# Changing an antibody interface against a DUF3783 protein

The starting design is an antibody Fv, a pair of heavy-chain and light-chain variable domains, modelled against a DUF3783 domain-containing protein from Lachnotalea sp. AF33-28. The target sequence may represent one domain of that protein. All structures and binding changes described here are computational predictions, not observations.

Target: MNMKVKKELILYYHPLEEAGARRAFAVFERLGIPAVLVNRQDITQQIGCLAGLPGFGKKPVPDELPEIREEVMVLSDIGGARLDDLLAALKEAQIPRIELKAVVTDTNKKWKFYQLYEELRKENFLMRTRRPQ

Starting design: VH: DVQLQESGPSLVKPSQTLSLTCSVTGDSVTSAWWSWIRKFPGNRLEYMGFVSNSGDTNYNPSLKSRISITRDTSKNQYYLDLNSVTTEDTATYYCANWFLSYWGQGTLVTVSA VL: DIVLTQSPATLSVTPGNSVSLSCRASQSIRFLLHWYQQKSHESPRLLIKYAELLESGIPSRFSGSGSGTDFTLSINSVETEDFGMYFCQQSYSWHETFGGGTKLEIK

Folding the sequences together gives this model.
């Protein structure tokens, strides 16, 4: 019998190099969750490539890169109580709320990191236009 | 607390396969990523590779043709196999979590005729 | 491969004095640099993670600094128990690497 074991992984992007990013990585480690620091040069790579998945090779980096202006946290196989634990640990460590979060799926693992960011930005913008207080 | 312990032969002949076991207690082998590291005479450390919690592996390119890291979830163990060893593979071998914050005690493996 | 170059190879110090150990990366590794101590007949012990974060249980006389390519481990007021090997290690790449080490010995 073959039992598939979940591969917990975080892809983390921050537009600026900050102590907060470093502290976020320490939180990920404390929870035992491996994390990949996504560099600006890597934002045009597929999610599957950044996550080290089979069948995803690194592609040439274009001369002009899209801009990502916000933190992005992409979660592989992390949900339910584990996600709640992660968010609570980040808050306890005084990491500012990371608004743009996504879970890796069979569909979006084929997307470029930047493309996922654009979808998250659209979704986040729609939530804000409802004017929550 | 997580504890790791290496076991296996202390002497292996050239051209044979070096096989080591890491026994994990205090955590499930399926809940973390696990590494093998070795220290050569002269204090040089070499990262050999890892197996993820899902069973995916990544190997040091210099060892890729000879190395295999596997696991047995029912025994809560993971393994190192290094094929076609030479005297240059004589080292102290460590198992560790991927973050390299928990290490086994290490086991010296001598490759000699 | 990302090469980590540690200097000096050997550092002789009188207990009570302060020292700094250098690790230089062959390319930027941002903050993904970690420091380990290894005493004779012991396993490596994590001291500093992510360049500057002190691991739980490590004395506060240890500190780390740097980012990019140049990193420093500092030991304020060296104690006799601090003598041994010190290694830097990077986790920026899936192909992780270690520095060649600095031996800290009594002067």
């Amino acid at each position: 019998m073959n039992m598939k074991v979940k591969k917990e992984l975080i892809l983390y992007y921050h537009p600026l190099e900050e102590a907060g990013a470093r502290r976020a990585f320490a939180v990920f480690e404390r929870l035992g969750i491996p994390a990949v620091l996504v560099n600006r040069q890597d934002i045009t790579q597929q999610i599957g490539c950044l996550a080290g998945l089979p069948g995803f090779g690194k592609k040439p980096v274009p001369d002009e890169l899209p801009e990502i202006r916000e933190e992005v946290m992409v979660l592989s196989d992390i949900g339910g109580a584990r996600l709640d634990d992660l968010l609570a640990a980040l808050k306890e460590a005084q990491i500012p709320r990371i608004e743009l979060k996504a879970v890796v799926t069979d569909t979006n693992k084929k997307w470029k990191f930047y493309q996922l960011y654009e979808e998250l930005r659209k979704e986040n913008f729609l939530m804000r236009t409802r004017r929550p207080q | 607390d997580v504890q790791l312990q290496e076991s296996g032969p202390s002497l292996v002949k050239p051209s044979q396969t070096l096989s080591l076991t890491c026994s994990v207690t205090g955590d499930s082998v399926t809940s973390a990523w696990w590494s093998w590291i070795r220290k050569f005479p002269g204090n040089r450390l070499e990262y050999m590779g890892f197996v993820s919690n899902s069973g995916d592996t990544n190997y040091n390119p210099s060892l890729k043709s000879r190395i295999s890291i596997t696991r047995d979830t029912s025994k809560n163990q993971y393994y190192l196999d290094l094929n076609s060893v030479t005297t240059e593979d004589t080292a102290t071998y460590y198992c560790a979590n991927w973050f390299l914050s928990y290490w086994g005690q290490g086991t010296l493996v001598t490759v000699s005729a | 491969d990302i090469v980590l170059t540690q200097s000096p190879a050997t550092l002789s110090v009188t207990p009570g004095n302060s020292v700094s150990l250098s690790c230089r990366a062959s390319q930027s590794i941002r903050f993904l640099l970690h420091w380990y101590q290894q005493k004779s007949h012991e396993s490596p012990r994590l001291l500093i993670k992510y360049a500057e974060l002190l691991e739980s249980g490590i004395p506060s006389r240890f500190s780390g600094s740097g980012s990019g390519t140049d990193f420093t481990l500092s030991i304020n007021s060296v104690e006799t128990e601090d003598f041994g090997m010190y290694f830097c290690q990077q986790s920026y790449s899936w192909h992780e690497t270690f520095g060649g080490g600095t031996k800290l010995e009594i002067k």

Numbering is sequential along each chain and follows no antibody scheme. The light chain sits against a target helix bearing Arg22, Phe25 and Glu29, and against strand residues including Val36 and Leu37. The heavy chain meets the target's loops, chiefly around Lys7 and Pro34. Each variant is compared with the parent sequence, the best design up to that point.

## 1. Heavy-chain position 53

Changing heavy-chain asparagine 53 to glutamate, in CDR-H2, gives a predicted gain in binding. The asparagine only grazes the target loop from Val5 to Glu8. The longer glutamate packs against Lys6, Lys7 and Glu8 and hydrogen-bonds to the Glu8 backbone, while heavy-chain Ser54 gains a backbone hydrogen bond with Lys6. The closer fit apparently outweighs repulsion from Glu8. This variant becomes the parent sequence.

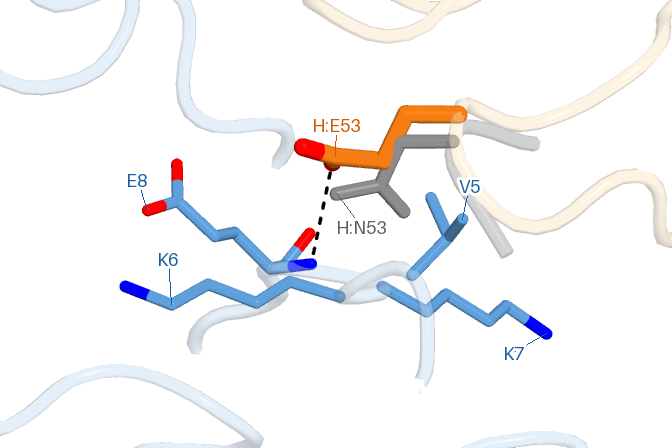
Heavy-chain asparagine 53 to glutamate beside target Val5 to Glu8, with the old side chain gray, the new one orange and target residues blue. The close-ups each come from a single predicted structure, whose polar contacts are dashed; some don't hold up in repeat predictions, and the text doesn't count them.

## 2. Light-chain positions 32 and 94

With light-chain leucine 32 changed to arginine and tryptophan 94 to leucine, predicted affinity falls sharply. In the parent sequence, Leu32 packs against target Phe25 and Leu37, and Trp94 against Leu9 and Val36. The variant has no reliable pose. Placing a charge on one hydrophobic patch and shrinking the cover of another could each be costly. Neither change is kept.

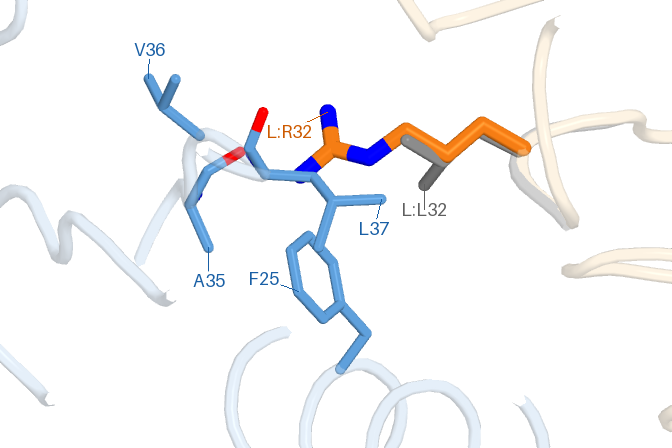
Light-chain leucine 32 to arginine, overlaid on the parent's pose near target Phe25 and Leu37.

## 3. Heavy-chain position 53, light-chain positions 93 and 96

Heavy-chain glutamate 53 returns to asparagine, light-chain serine 93 changes to asparagine, and light-chain glutamate 96 to lysine. Predicted binding is improved. Asn53 hydrogen-bonds to the backbone of target Lys6 and removes the like-charge pairing with Glu8, although Ser54 loses its backbone bond.

Neither CDR-L3 position touches the target steadily, before or after, but light-chain Arg30 gains a hydrogen bond to the backbone of target His14. Since position 53 merely reverts, the advance over the starting design suggests an indirect contribution from CDR-L3. All three changes are carried forward.

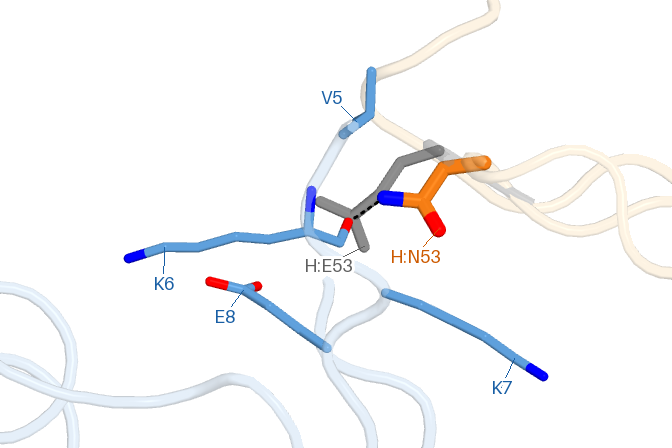
Heavy-chain glutamate 53 to asparagine beside target Val5 to Glu8.

## 4. Heavy-chain position 98, light-chain position 92

Changing heavy-chain tryptophan 98 to tyrosine and light-chain tyrosine 92 to serine gives a variant predicted to bind more tightly. The smaller ring at 98, in CDR-H3, still packs on target Pro34, whereas Ser92 gives up the contact with Asn39. Elsewhere, heavy-chain Phe99 leaves target Ile33, and light-chain framework residue Lys49 forms a salt bridge with Glu29. Reduced bulk may let the interface settle differently, though neither change can be credited alone. Both join the parent sequence.

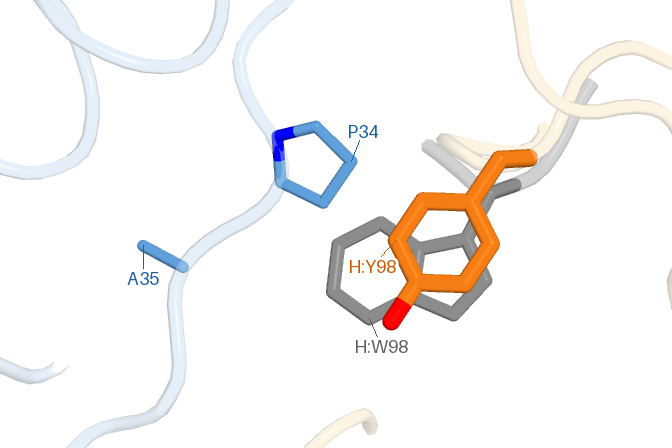
Heavy-chain tryptophan 98 to tyrosine beside target Pro34 and Ala35.

## 5. Heavy-chain positions 53 and 99

A large predicted loss follows when heavy-chain asparagine 53 becomes lysine and phenylalanine 99 becomes proline. The variant cannot be placed with confidence. Lysine would bring positive charge toward target Lys6 and Lys7. Proline would remove the ring covering Glu29, Gly32 and Pro34 and constrain CDR-H3. Either could be responsible, and both are discarded.

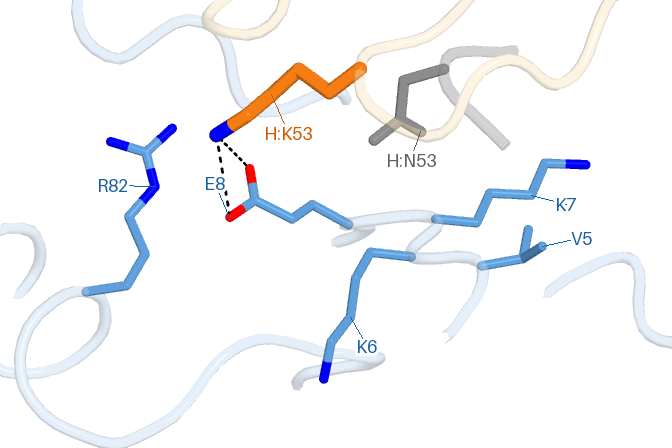
Heavy-chain asparagine 53 to lysine, with target Val5 to Glu8 and Arg82.

## 6. Light-chain position 52

Changing light-chain glutamate 52 to proline, in CDR-L2, leaves predicted binding essentially unchanged. Proline still packs against target Arg22, but the salt bridge disappears, as does the backbone hydrogen bond from light-chain Tyr50 to that arginine. These polar contacts may add little net benefit, since charged groups also interact well with water. The parent sequence keeps glutamate.

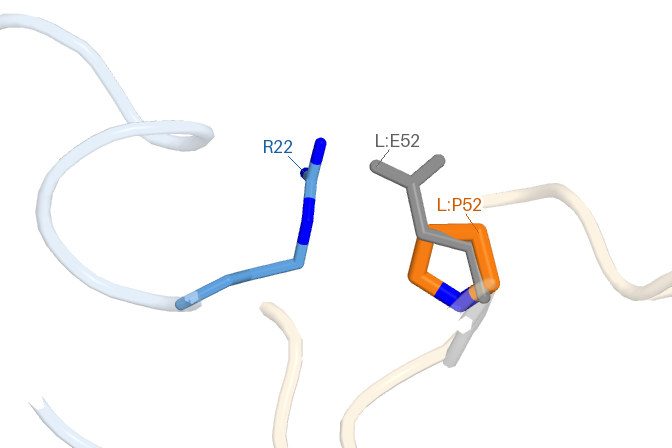
Light-chain glutamate 52 to proline beside target Arg22.

## 7. Heavy-chain position 54, light-chain positions 30 and 53

This variant changes heavy-chain serine 54 to glycine, light-chain arginine 30 to serine and light-chain leucine 53 to glutamate. Predicted binding is much weaker. Arg30, in CDR-L1, forms a salt bridge with target Glu18, hydrogen-bonds to Asn39 and the His14 backbone, and packs on Leu37. The short serine retains only packing against Glu18. Gly54 loosens the contact with Val5, and light-chain Glu53 no longer packs on Arg22. Losing the arginine's reach is a plausible cause, but it is not isolated. The variant is set aside.

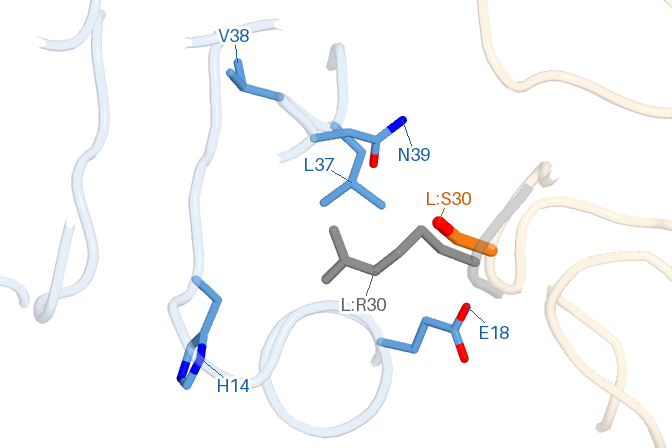
Light-chain arginine 30 to serine among target His14, Glu18, Leu37 and Asn39.

## 8. Heavy-chain positions 53, 56 and 99

Heavy-chain asparagine 53 changes to glutamine, aspartate 56 to tyrosine and phenylalanine 99 to asparagine, and predicted affinity falls steeply. Gln53 loses the hydrogen bond to target Lys6. Tyr56 trades the Lys7 salt bridge for packing on Val5 and Lys7 and a hydrogen bond to the Gly52 backbone. Asn99 touches Glu29 but leaves Gly32 and Pro34, and light-chain Tyr50 loses its hydrogen bond to Glu29. The new contacts seem unable to replace the old, and none of the changes is kept.

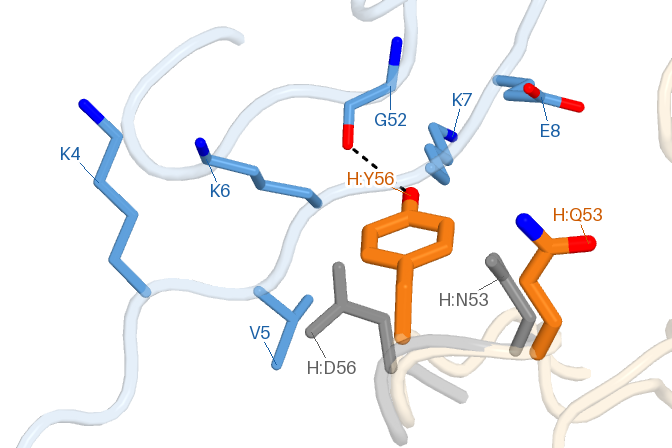
Heavy-chain aspartate 56 to tyrosine and asparagine 53 to glutamine near target Lys4 to Glu8 and Gly52.

## 9. Light-chain positions 30, 31 and 50

Changing light-chain arginine 30 to valine, phenylalanine 31 to arginine and tyrosine 50 to arginine greatly reduces predicted binding. No dependable pose emerges. In the parent sequence, both aromatic rings lie against the target helix, sharing Arg22 and Phe25. Arginines here would probably fit that surface poorly and repel Arg22, while valine cannot make Arg30's polar contacts. The parent sequence stands.

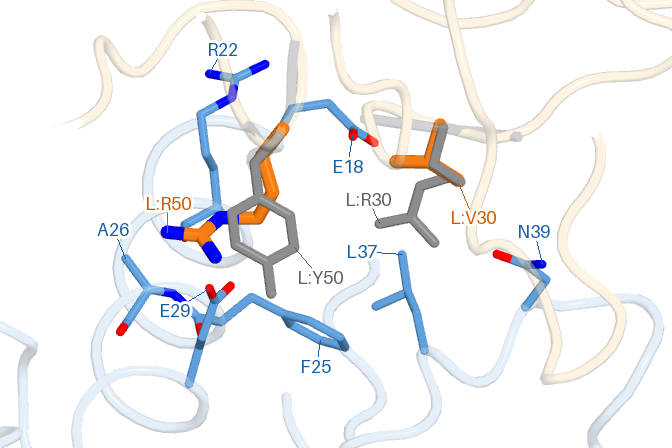
Light-chain tyrosine 50 to arginine and arginine 30 to valine, overlaid on the parent's pose near target Glu18, Arg22, Phe25 and Glu29.

## 10. Heavy-chain position 56, light-chain position 96

With heavy-chain aspartate 56 changed to glutamate and light-chain lysine 96 back to glutamate, the variant is predicted to bind more weakly. Glu56 preserves the salt bridge with target Lys7, and position 96 still makes no steady contact. However, light-chain Arg30 loses its salt bridge with Glu18, and Tyr50 its packing on Arg22. Together with variant 3, this suggests that Lys96 helps indirectly, though it is never tested alone. Both changes are dropped.

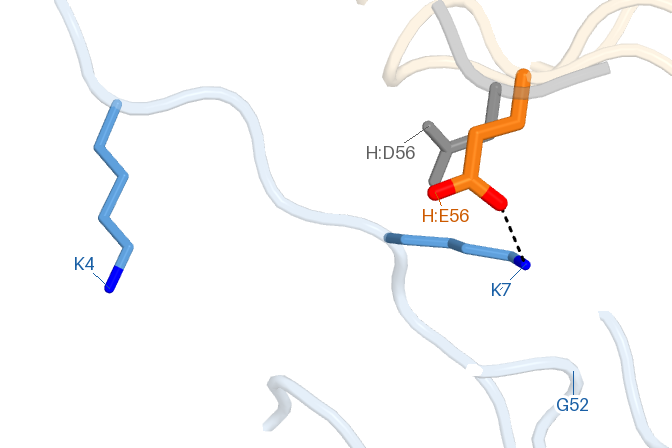
Heavy-chain aspartate 56 to glutamate near target Lys4, Lys7 and Gly52.

## 11. Light-chain position 50

Changing light-chain tyrosine 50 to isoleucine produces a predicted loss. Isoleucine still packs on target Arg22 and Ala26, but no longer reaches Phe25 or Glu29, and the hydrogen bonds to Arg22 and Glu29 vanish. Light-chain Arg30 and Leu53 also lose contacts with His14 and Arg22, respectively. This single change suggests that hydrophobicity is insufficient here: the helix suits a broad ring with a polar tip. Tyrosine stays.

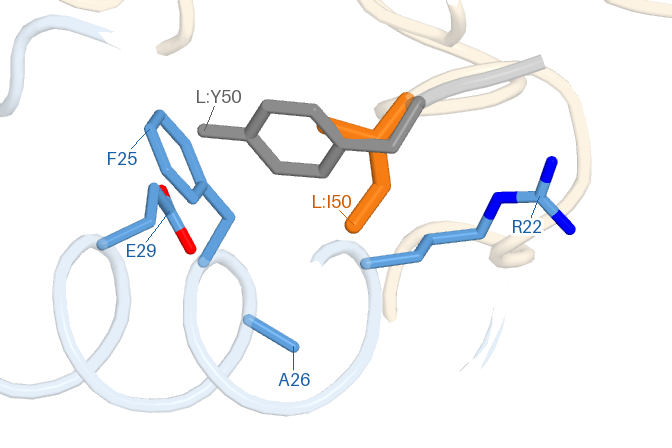
Light-chain tyrosine 50 to isoleucine against target Arg22, Phe25, Ala26 and Glu29.

## 12. Heavy-chain position 52, light-chain positions 50 and 53

Heavy-chain serine 52 becomes glycine, light-chain tyrosine 50 becomes asparagine and light-chain leucine 53 becomes isoleucine. Predicted binding is far weaker. Asn50 holds on to target Arg22 but abandons Phe25, Ala26 and Glu29. Gly52 loses contact with Lys7, while Ile53 preserves the packing on Arg22. The result fits a need for tyrosine at 50, although the other changes may add to the cost. None is retained.

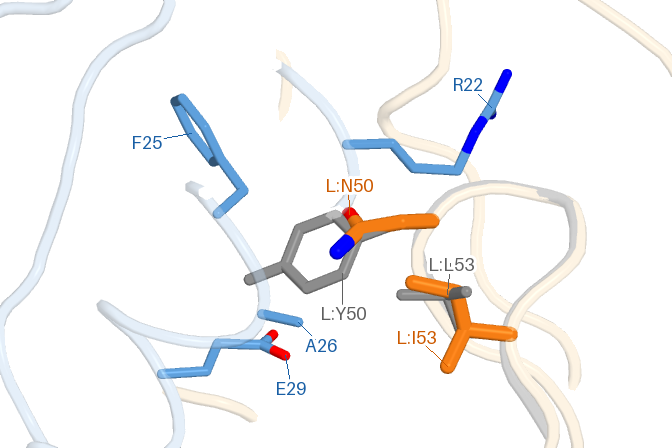
Light-chain tyrosine 50 to asparagine and leucine 53 to isoleucine against target Arg22, Phe25, Ala26 and Glu29.

## 13. Heavy-chain position 101, light-chain position 31

Changing heavy-chain serine 101 to threonine and light-chain phenylalanine 31 to serine causes a large predicted loss. Phe31 normally nestles among target Glu18, Ala21, Arg22, Phe25 and Leu37. In the variant the pose shifts, leaving Ser31 just brushing Leu50, Ala51 and Gly52. Position 101 moves from the edge of Glu29 to a hydrogen bond with Glu18, which loses its salt bridge to light-chain Arg30. The phenyl ring probably helps fix the antibody's position. The variant is not adopted.

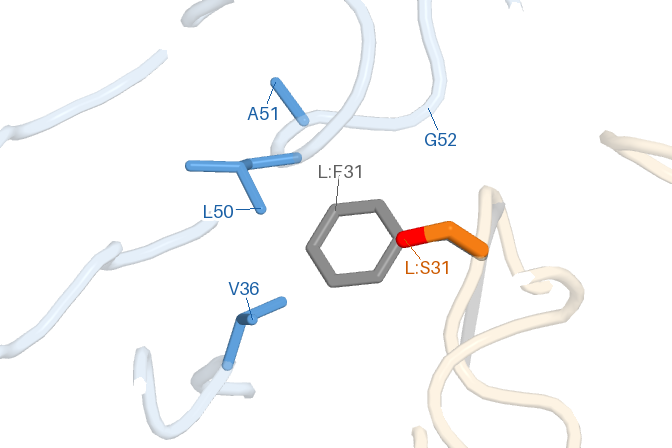
Light-chain phenylalanine 31 to serine, with the parent overlaid on the variant's pose near target Val36, Leu50, Ala51 and Gly52.

## 14. Heavy-chain position 56, light-chain position 93

When heavy-chain aspartate 56 and light-chain asparagine 93 both change to threonine, predicted affinity stays about level. Thr56 makes only glancing contact with target Lys7 in place of the salt bridge, and position 93 still has no steady partner. That salt bridge therefore appears dispensable, unless Thr93 compensates for it. The parent sequence is retained.

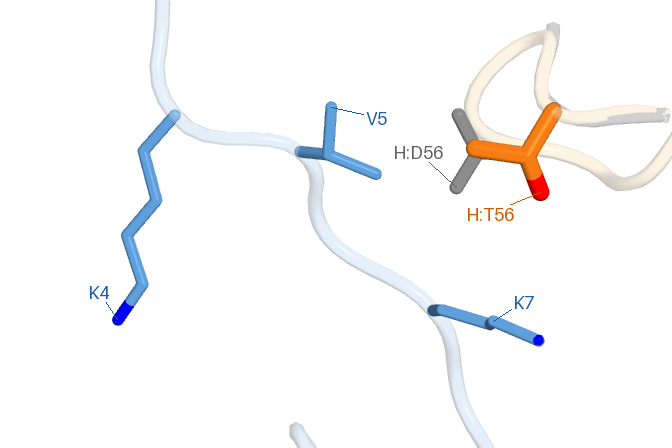
Heavy-chain aspartate 56 to threonine near target Lys4, Val5 and Lys7.

## 15. Heavy-chain position 52, light-chain position 92

Changing heavy-chain serine 52 to threonine and light-chain serine 92 to leucine leaves predicted binding about the same. Threonine packs on target Lys7 as serine does, and leucine adds only a faint touch on Asn39. Both sites seem to have room for a little more bulk without profiting from it. The serines remain.

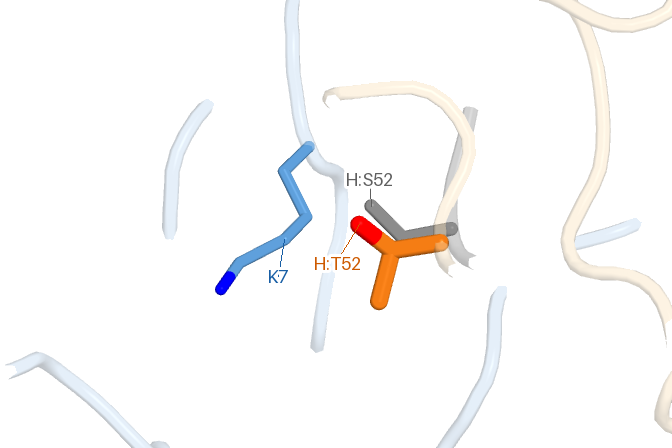
Heavy-chain serine 52 to threonine beside target Lys7.

## 16. Heavy-chain position 99, light-chain position 31

With heavy-chain phenylalanine 99 changed to tryptophan and light-chain phenylalanine 31 to tyrosine, predicted binding is greatly reduced. Trp99 spreads onto target Phe25, Phe28 and Ile33 but leaves Gly32. Tyr31 hydrogen-bonds to His14 but loses Glu18 and Ala21, and the salt bridge from light-chain Arg30 to Glu18 breaks. The new contacts do not explain so large a loss; one or both larger rings may disturb a close fit. Neither is kept.

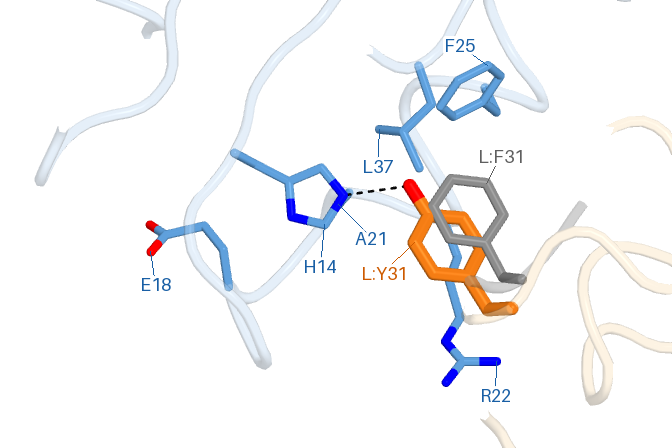
Light-chain phenylalanine 31 to tyrosine among target His14, Glu18, Ala21, Arg22, Phe25 and Leu37.

## The resulting design

Variant 4 is the best overall, with a confidently modelled interface and much stronger predicted binding than the starting design. It differs from the start by heavy-chain Tyr98 and light-chain Ser92, Asn93 and Lys96. Of these, only Tyr98 steadily touches the target.

Final design: VH: DVQLQESGPSLVKPSQTLSLTCSVTGDSVTSAWWSWIRKFPGNRLEYMGFVSNSGDTNYNPSLKSRISITRDTSKNQYYLDLNSVTTEDTATYYCANYFLSYWGQGTLVTVSA VL: DIVLTQSPATLSVTPGNSVSLSCRASQSIRFLLHWYQQKSHESPRLLIKYAELLESGIPSRFSGSGSGTDFTLSINSVETEDFGMYFCQQSSNWHKTFGGGTKLEIK

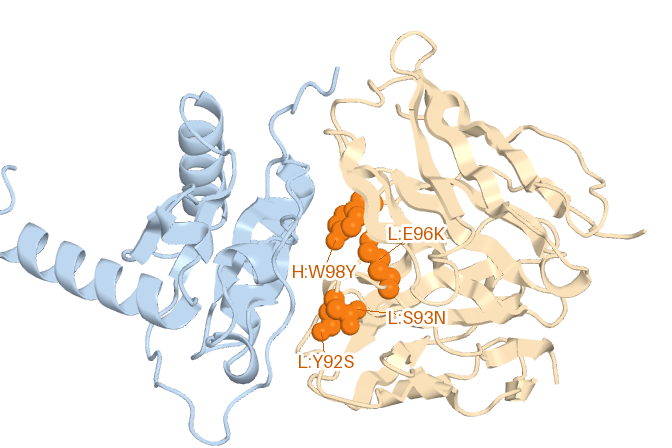
The whole final complex, with the target pale blue, the antibody pale orange and side chains that differ from the start as orange spheres.

## What the target wants

The predictions favor aromatic side chains of the right size on the target's helix and adjoining surface. The clearest case is light-chain Tyr50, which spans Arg22 to Glu29. Variants with several changes also point to light-chain Phe31 between the helix and Leu37, heavy-chain Phe99 over Gly32 and Pro34, and hydrophobic light-chain Leu32 and Trp94 against the strands. Heavy-chain Trp33 and Tyr98 complete the packing on Pro34.

Around this core, the predictions favor a long, positive light-chain Arg30 reaching Glu18 and Asn39, with light-chain Lys49 paired to Glu29 and possible indirect help from Lys96. The Lys7 loop accepts small polar residues in CDR-H2. The salt bridges from heavy-chain Asp56 and light-chain Glu52 appear optional.

The changes to avoid are those that put charge on the hydrophobic core, shorten light-chain Arg30 or replace Tyr50. Every variant that alters either interface phenylalanine, whether to something smaller or larger, is predicted to bind much more weakly.